The target was Coenzyme PQQ synthesis D from Pseudomonadota, possibly a single domain of it.

Target sequence: MINISDSTSVKLSSQFRFQWEEAQQSFVLLYPEGMIQLSASAGEILNRCQQQITIAEIISDLQTAFAEADPNELAADVREFIQEANDQAWLEIKHQKL

Starting nanobody binder, numbered sequentially along the chain: DVQLVESGGGLVQAGGSLRLSCAASGFTFRLYDMYWGRQAPGKGREWVSGINSNNGNTAYASSVKGRFTISRDNAKNTLYLQMNNLKPEDTALYYCVKQRANLYSVLIVDLDRAYWGQGTQVTVSS

This is the structural model for those sequences.
């Protein structure tokens, strides 16, 4: 439907609370009806989405933090994650008006 | 590039043991859940075991539970499968498996959306 590009800005939906859970040893998303246990890679990506940020900025930050990873594979993983998370309504996409 | 290189397979008599290893590169190993899969001759691919990156929790297919142990060493980027009390029906090509980026920490992988290694052959004679 709406195309997502590296210039697209995203932010974690206000319906979720992002936090670390010691009992689960993972990041989680809390919402009124439950809790989502995140993968470690999802937690790293969403940790950078707590304020508005572009996809390009997320990729650049992660490439710096995880220099051992193939940078093109990491970027592809981030883009795929963002699409799937948006499909699940975890993210708010910031659109330019006018 | 993502690379997964399995080793440790071989021919073993029923009741024997083997230890499989998978050397991983091209991604940040400690951030990903990892899995073993297998494919017996003339059969489809089968999930065997998974291990979480977060908490080290494990799960096993019912056919191997109690006999196989999955483990990982994040410092060495290596995944292991200790296989004890092997049976002829364990004969298969064994694969190290990494899922693509995913939303959830899961112990069972969608095999159609995963990176597979080249495999290491395990043959159990009766």
């Amino acid at each position: 439907m709406i195309n997502i590009s590296d210039s697209t800005s995203v932010k974690l939906s206000s319906q979720f609370r992002f936090q670390w859970e010691e009992a689960q040893q993972s990041f989680v998303l809390l919402y009124p009806e439950g809790m989502i246990q995140l993968s470690a890679s999802a937690g790293e990506i969403l940790n950078r989405c707590q304020q508005q940020i572009t996809i390009a900025e997320i990729i650049s930050d992660l490439q710096t933090a995880f220099a051992e990873a193939d940078p093109n594979e990491l970027a592809a993983d981030v883009r795929e994650f963002i699409q799937e998370a948006n499909d699940q309504a975890w993210l708010e996409i910031k659109h330019q008006k006018l | 590039d993502v690379q997964l290189v399995e080793s440790g397979g071989g021919l073993v008599q029923a009741g024997g043991s083997l230890r499989l290893s998978c050397a991983a590169s091209g991604f940040t190993f400690r951030l990903y859940d990892m899995y073993w899969g297998r494919q017996a001759p003339g059969k489809g691919r089968e999930w065997v075991s998974g291990i979480n990156s977060n908490n080290g929790n494990t799960a096993y297919a019912s056919s191997v539970k109690g006999r196989f142990t999955i483990s990982r060493d994040n410092a060495k980027n290596t995944l292991y499968l200790q296989m004890n009390n092997l049976k002829p029906e364990d004969t298969a090509l064994y694969y190290c498996v990494k899922q693509r980026a995913n939303l959830y920490s899961v112990l069972i992988v969608d095999l159609d959306r995963a990176y597979w290694g080249q495999g290491t052959q395990v043959t159990v004679s009766s």

All structures and effects on binding were computed, not measured.

The first mutant, with asparagine in place of Ser105 in the binder's CDR3, was flagged for a predicted gain in affinity. Serine had only grazed target Gln37, Leu38 and Ser39. Asn105 packed against Gln37, on a strand, and formed a backbone-to-backbone hydrogen bond with it. That pairing probably outweighed the loss of binder Asn54's packing against target Ser26. This mutant became the reference.

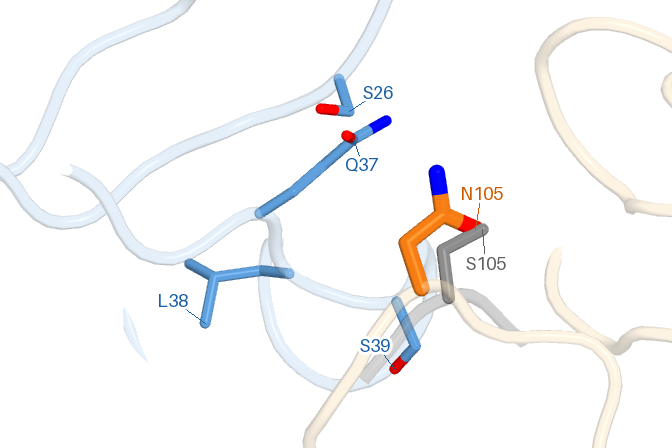
Asparagine (orange) in place of Ser105 (gray), with target Ser26, Gln37, Leu38 and Ser39 in blue. Dashes in these pictures mark polar contacts in a single prediction; the text follows the consensus of the predictions, so the two can differ.

With tryptophan in place of Asn102 in CDR3, the binder was predicted to fall far short of the reference. The backbone of Asn102 had hydrogen-bonded to target Ser39. The mutant could not be placed reliably on the target, perhaps because the large ring did not fit beside that bond.

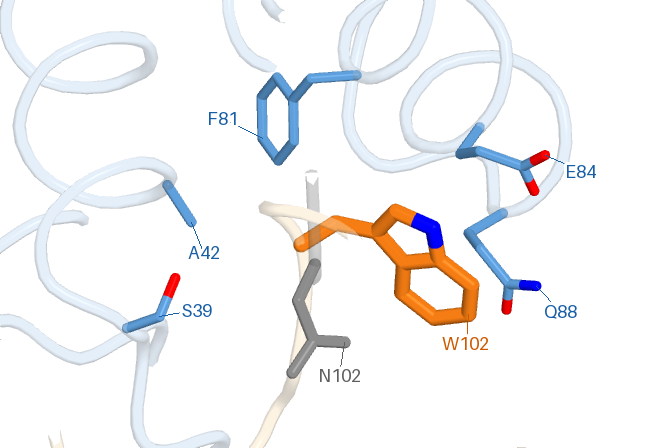
Tryptophan in place of Asn102, near target Ser39, Ala42 and Phe81.

Given arginine in place of Gln99 in CDR3, the binder was expected to bind much more strongly. Neither residue made a steady contact with the target, so the contacts did not explain the gain. Added positive charge may have suited the acidic target surface, or arginine may have supported the loop's shape. This mutant, which kept Asn105, became the reference.

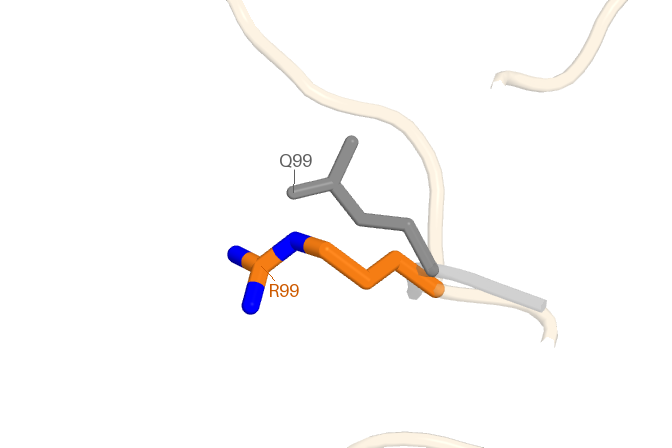
Arginine in place of Gln99, with no target residue close enough to draw.

For glycine in place of Ala101 in CDR3, the computed verdict was strongly detrimental. Alanine had lightly touched target Ser41, Asp77, Phe81 and Glu84. Glycine brushed only the two acidic residues, and binder Asn105 stopped packing against target Leu38. Removing the methyl group may have left a gap and loosened the loop.

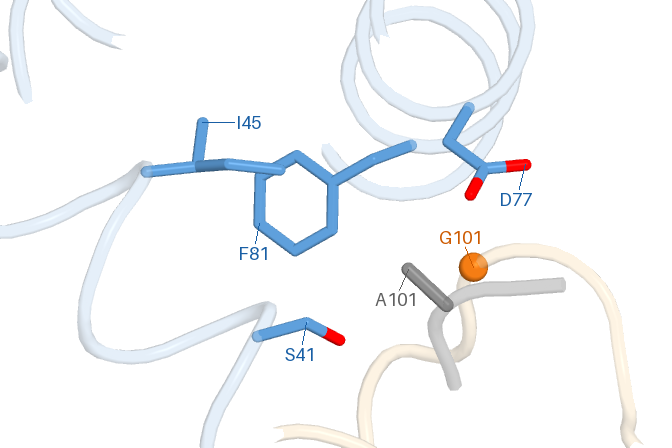
Glycine in place of Ala101, near target Ser41, Asp77 and Phe81.

With aspartate in place of Thr28 in CDR1, predicted affinity dropped sharply. Threonine had packed against Phe66 and Glu68 in a target loop and hydrogen-bonded to Glu68. No dependable binding arrangement emerged for the mutant. Aspartate lacks threonine's methyl group and hydroxyl donor, and its charge would probably repel Glu68.

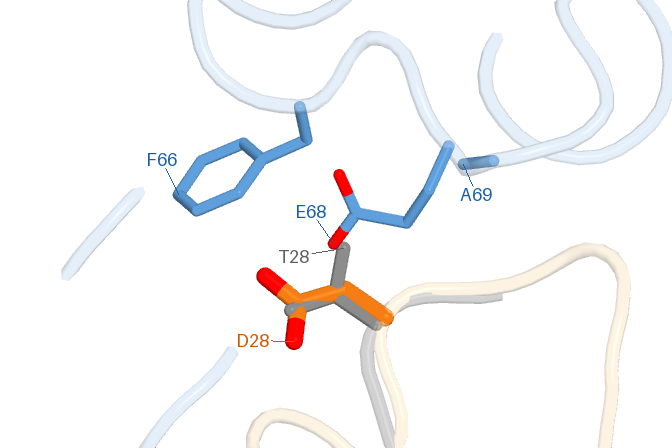
Aspartate in place of Thr28, overlaid on the earlier complex near target Phe66, Glu68 and Ala69.

Phenylalanine in place of Leu31 in CDR1 was flagged for a predicted loss of affinity. Both residues packed against target Ala40, Ser41, Glu44 and Phe66, but only leucine made a backbone-to-backbone hydrogen bond with Ser41. Binder Thr28 also lost its packing on Phe66 and Glu68, suggesting that the ring displaced CDR1. A new salt bridge from binder Arg100 to target Asp77 did not compensate.

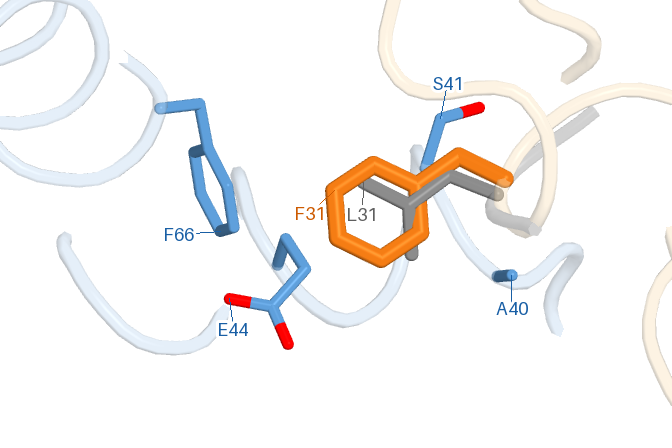
Phenylalanine in place of Leu31, near target Ala40, Ser41, Glu44 and Phe66.

Carrying leucine in place of Thr28, the binder underperformed the reference in the prediction. Leucine still packed against target Phe66 but lost both the packing and the hydrogen bond with Glu68, while binder Leu31 lost its packing on Phe66. Together with the aspartate mutant, this suggested that the site favored a small, neutral hydrogen-bond donor.

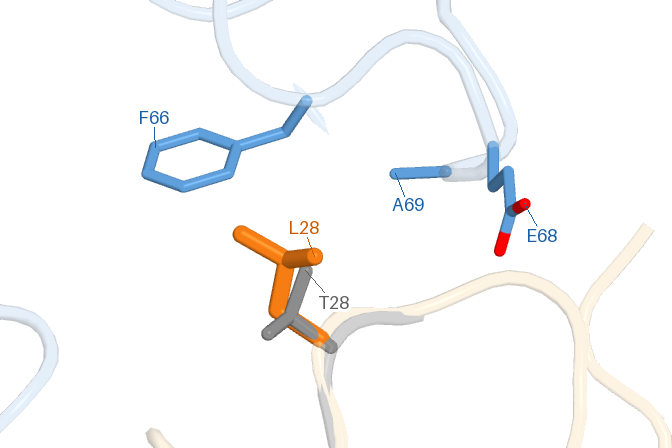
Leucine in place of Thr28, near target Phe66, Glu68 and Ala69.

A binder with glycine in place of Tyr32 in CDR1 was expected to bind far less strongly. Tyrosine had hydrogen-bonded to Asp77 on a target helix, and the mutant's position on the target was uncertain. Glycine has no side chain to reach that carboxylate, and it may also have made CDR1 more flexible.

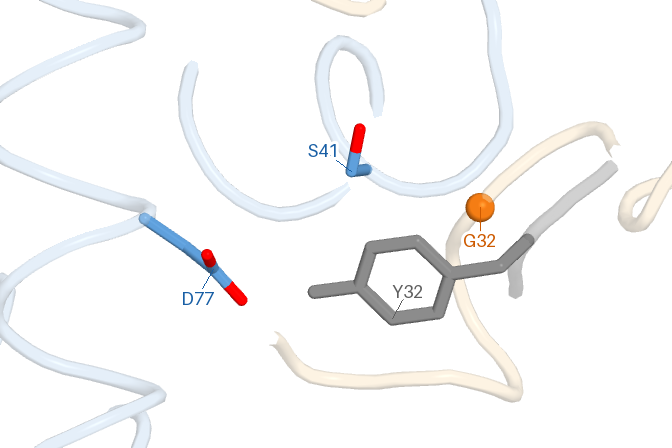
Glycine in place of Tyr32, near target Ser41 and Asp77.

Glutamine in place of Asn54 in CDR2 was judged highly detrimental to modelled binding. Asparagine had hydrogen-bonded to the backbone of target Leu38 and packed against Ala40. The mutant yielded no trustworthy complex. Glutamine keeps the amide but is one carbon longer, so reach probably mattered here.

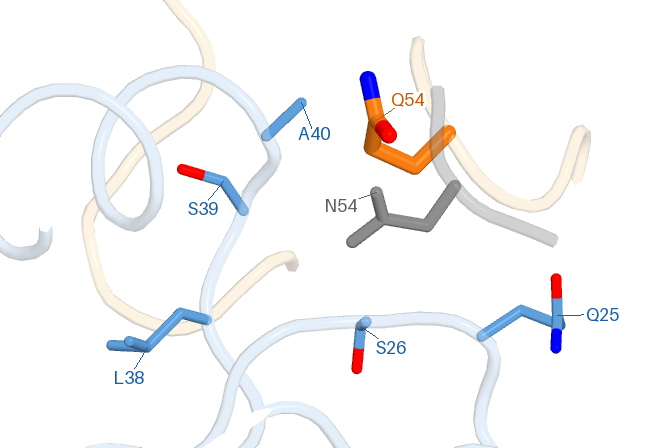
Glutamine in place of Asn54, near target Leu38, Ser39 and Ala40.

When leucine stood in place of Asn105, computed affinity fell steeply. Leucine kept the packing on target Gln37 and Leu38 and added Ser39, and binder Arg100 gained a salt bridge to target Asp77. The backbone hydrogen bond with Gln37 disappeared, however, and the extra contacts apparently could not replace it.

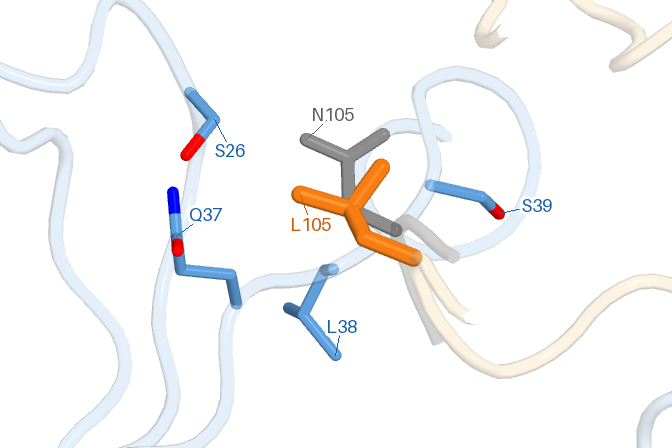
Leucine in place of Asn105, near target Gln37, Leu38 and Ser39.

Lysine in place of Ala101 was flagged for a large predicted loss of affinity. The mutant had no credible placement, even though acidic target residues Asp77 and Glu84 lay beside the original alanine. The space next to target Ser41 and Phe81 was probably too tight for lysine. With glycine also disfavored, a methyl group seemed to fill it best.

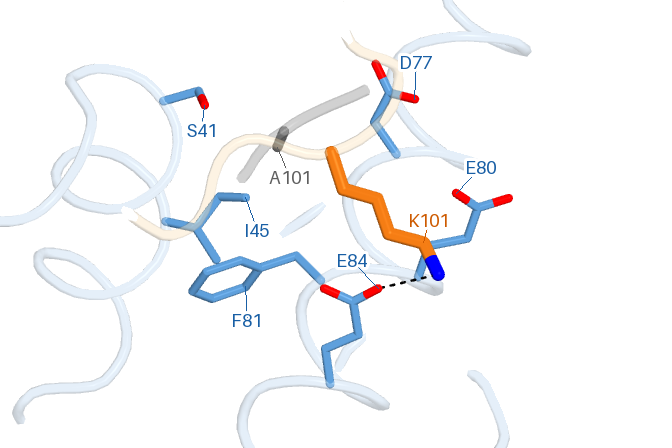
Lysine in place of Ala101, near target Ser41, Asp77, Phe81 and Glu84.

With aspartate in place of Asn54, the modelled binder trailed the reference by a wide margin. Aspartate still packed against target Ala40, but its hydrogen bond went to the backbone of Ala40 instead of Leu38. Binder Leu31 also lost its backbone bond with target Ser41. Aspartate has asparagine's length but no side-chain donor, so this site seemed to need both the amide and its short reach.

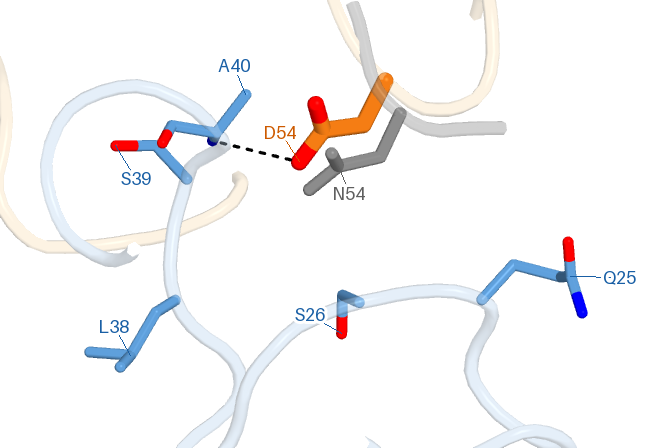
Aspartate in place of Asn54, near target Leu38, Ser39 and Ala40.

Given phenylalanine in place of Asn105, the binder was expected to bind less strongly. The ring packed against target Gln37, but the backbone bond to it and the packing on Leu38 were lost. Binder Asn54 gained a hydrogen bond to the target's Ala40 backbone, and binder Arg100 a salt bridge to Asp77. Both hydrophobic substitutions at 105 thus gave up the Gln37 pairing, though the contacts did not show clearly why leucine cost more.

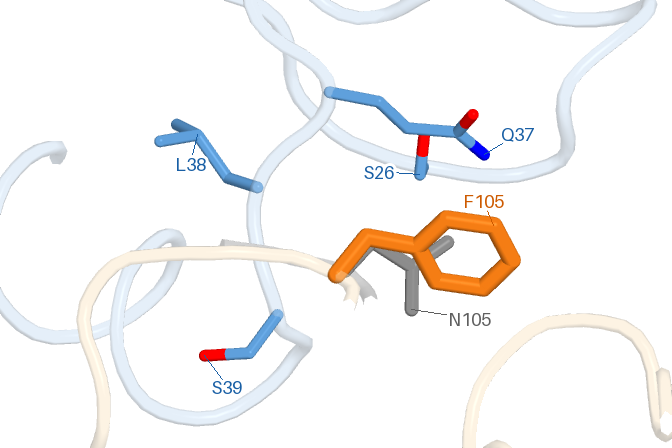
Phenylalanine in place of Asn105, near target Gln37, Leu38 and Ser39.

For lysine in place of Leu103 in CDR3, the predicted effect was severely detrimental. Leucine had packed against target Phe81, Glu84, Ala85 and Trp90 while its backbone hydrogen-bonded to that of Ser39. The mutant could not be positioned with confidence, probably because this largely nonpolar pocket would not readily bury a charge.

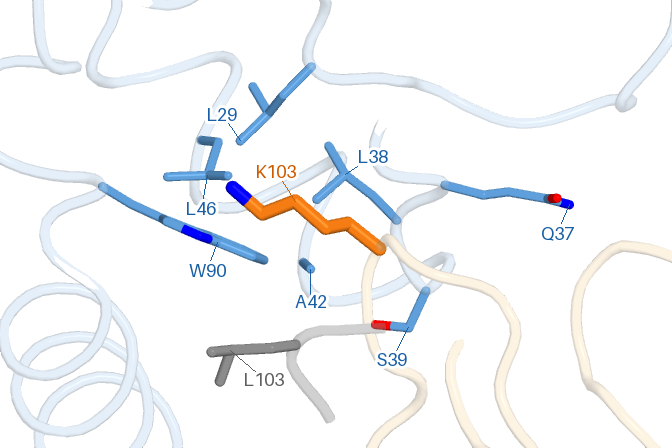
Lysine in place of Leu103, overlaid on the earlier complex near target Leu38, Ser39, Ala42 and Trp90.

With phenylalanine in place of Asn102, predicted affinity decreased greatly. The backbone hydrogen bond to target Ser39 was gone, and phenylalanine only skimmed Ser39, Ser41, Ala42 and Phe81. As with tryptophan, a bulky ring seemed to keep this part of CDR3 from seating closely.

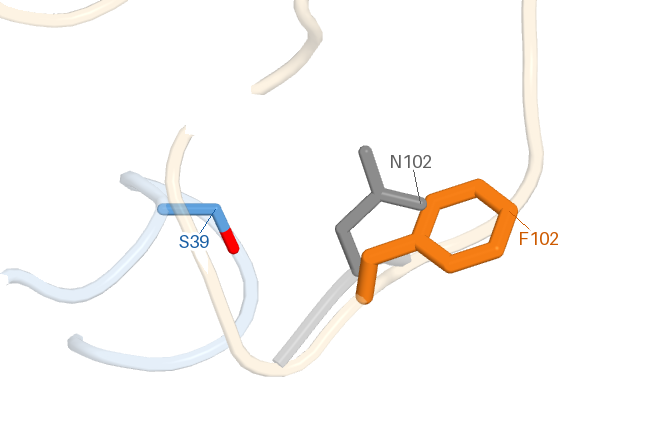
Phenylalanine in place of Asn102, near target Ser39.

Proline in place of Gly26 in CDR1 was flagged for a predicted decline in affinity. Glycine had formed a backbone-to-backbone hydrogen bond with target Asp70, whereas proline, which is rigid and has no backbone NH, merely brushed Glu68. The loop appeared to shift: binder Phe27 gained packing on target Phe66, Ala69 and Leu74, but binder Thr28 lost its packing and its hydrogen bond.

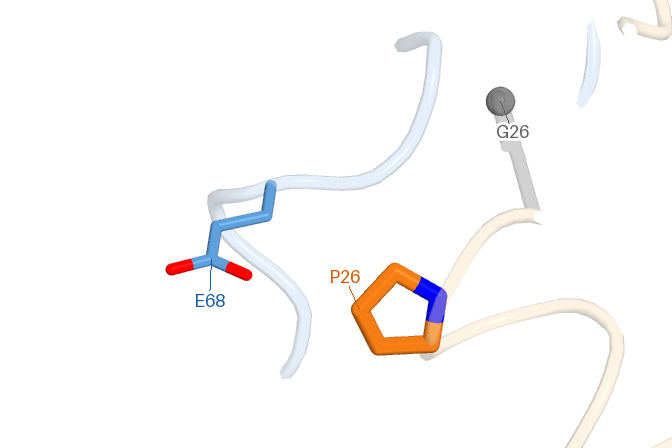
Proline in place of Gly26, with the earlier binder overlaid on the new complex near target Glu68.

Bearing asparagine in place of Leu103, the binder was predicted to perform far below the reference. No reliable complex was obtained. Asparagine is close to leucine in size but polar, so, like lysine, it probably suited the pocket at target Phe81, Ala85 and Trp90 poorly.

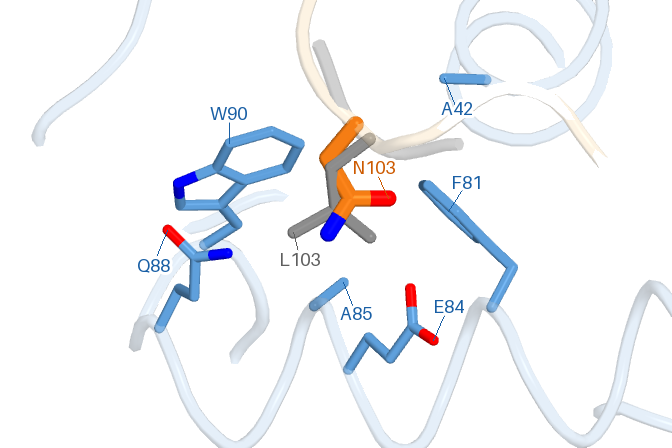
Asparagine in place of Leu103, near target Phe81, Glu84, Ala85 and Trp90.

The best design carried only two substitutions, asparagine in place of Ser105 and arginine in place of Gln99. It was predicted to bind far better than the starting nanobody, with moderate confidence in its modelled interface.

Final sequence: DVQLVESGGGLVQAGGSLRLSCAASGFTFRLYDMYWGRQAPGKGREWVSGINSNNGNTAYASSVKGRFTISRDNAKNTLYLQMNNLKPEDTALYYCVKRRANLYNVLIVDLDRAYWGQGTQVTVSS

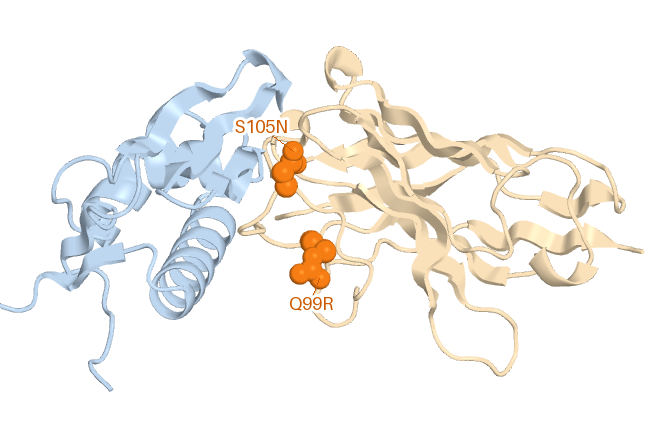
The final complex, with the target in pale blue, the binder in pale orange and the substituted side chains as orange spheres.

Overall, the predictions favored a CDR3 that hydrogen-bonded along target Gln37 to Ser39, through the backbones of Asn102, Leu103 and Asn105. They favored nonpolar leucine at binder position 103 for the Phe81, Ala85 and Trp90 pocket, small alanine at 101, and arginine at 99 despite its lack of steady contact. In CDR1 they favored Gly26 for the backbone of target Asp70, the Thr28 hydroxyl for Glu68, Leu31 against Ser41 and Phe66, and Tyr32 for Asp77. CDR2 did best with the short amide of Asn54 against the target's Leu38 backbone. Binder Arg100, Tyr104 and Tyr115 also engaged target Glu80, Trp90 and Glu73, respectively, but were never varied.

The predictions disfavored aromatic rings at binder positions 31 and 102, hydrophobic residues at 28 and 105, and polar or charged residues at 103. They also went against aspartate at 28 or 54, longer side chains at 54 or 101, glycine at 32 or 101, and proline at 26. Extra packing or a new salt bridge was not predicted to repay the loss of a backbone hydrogen bond to this target.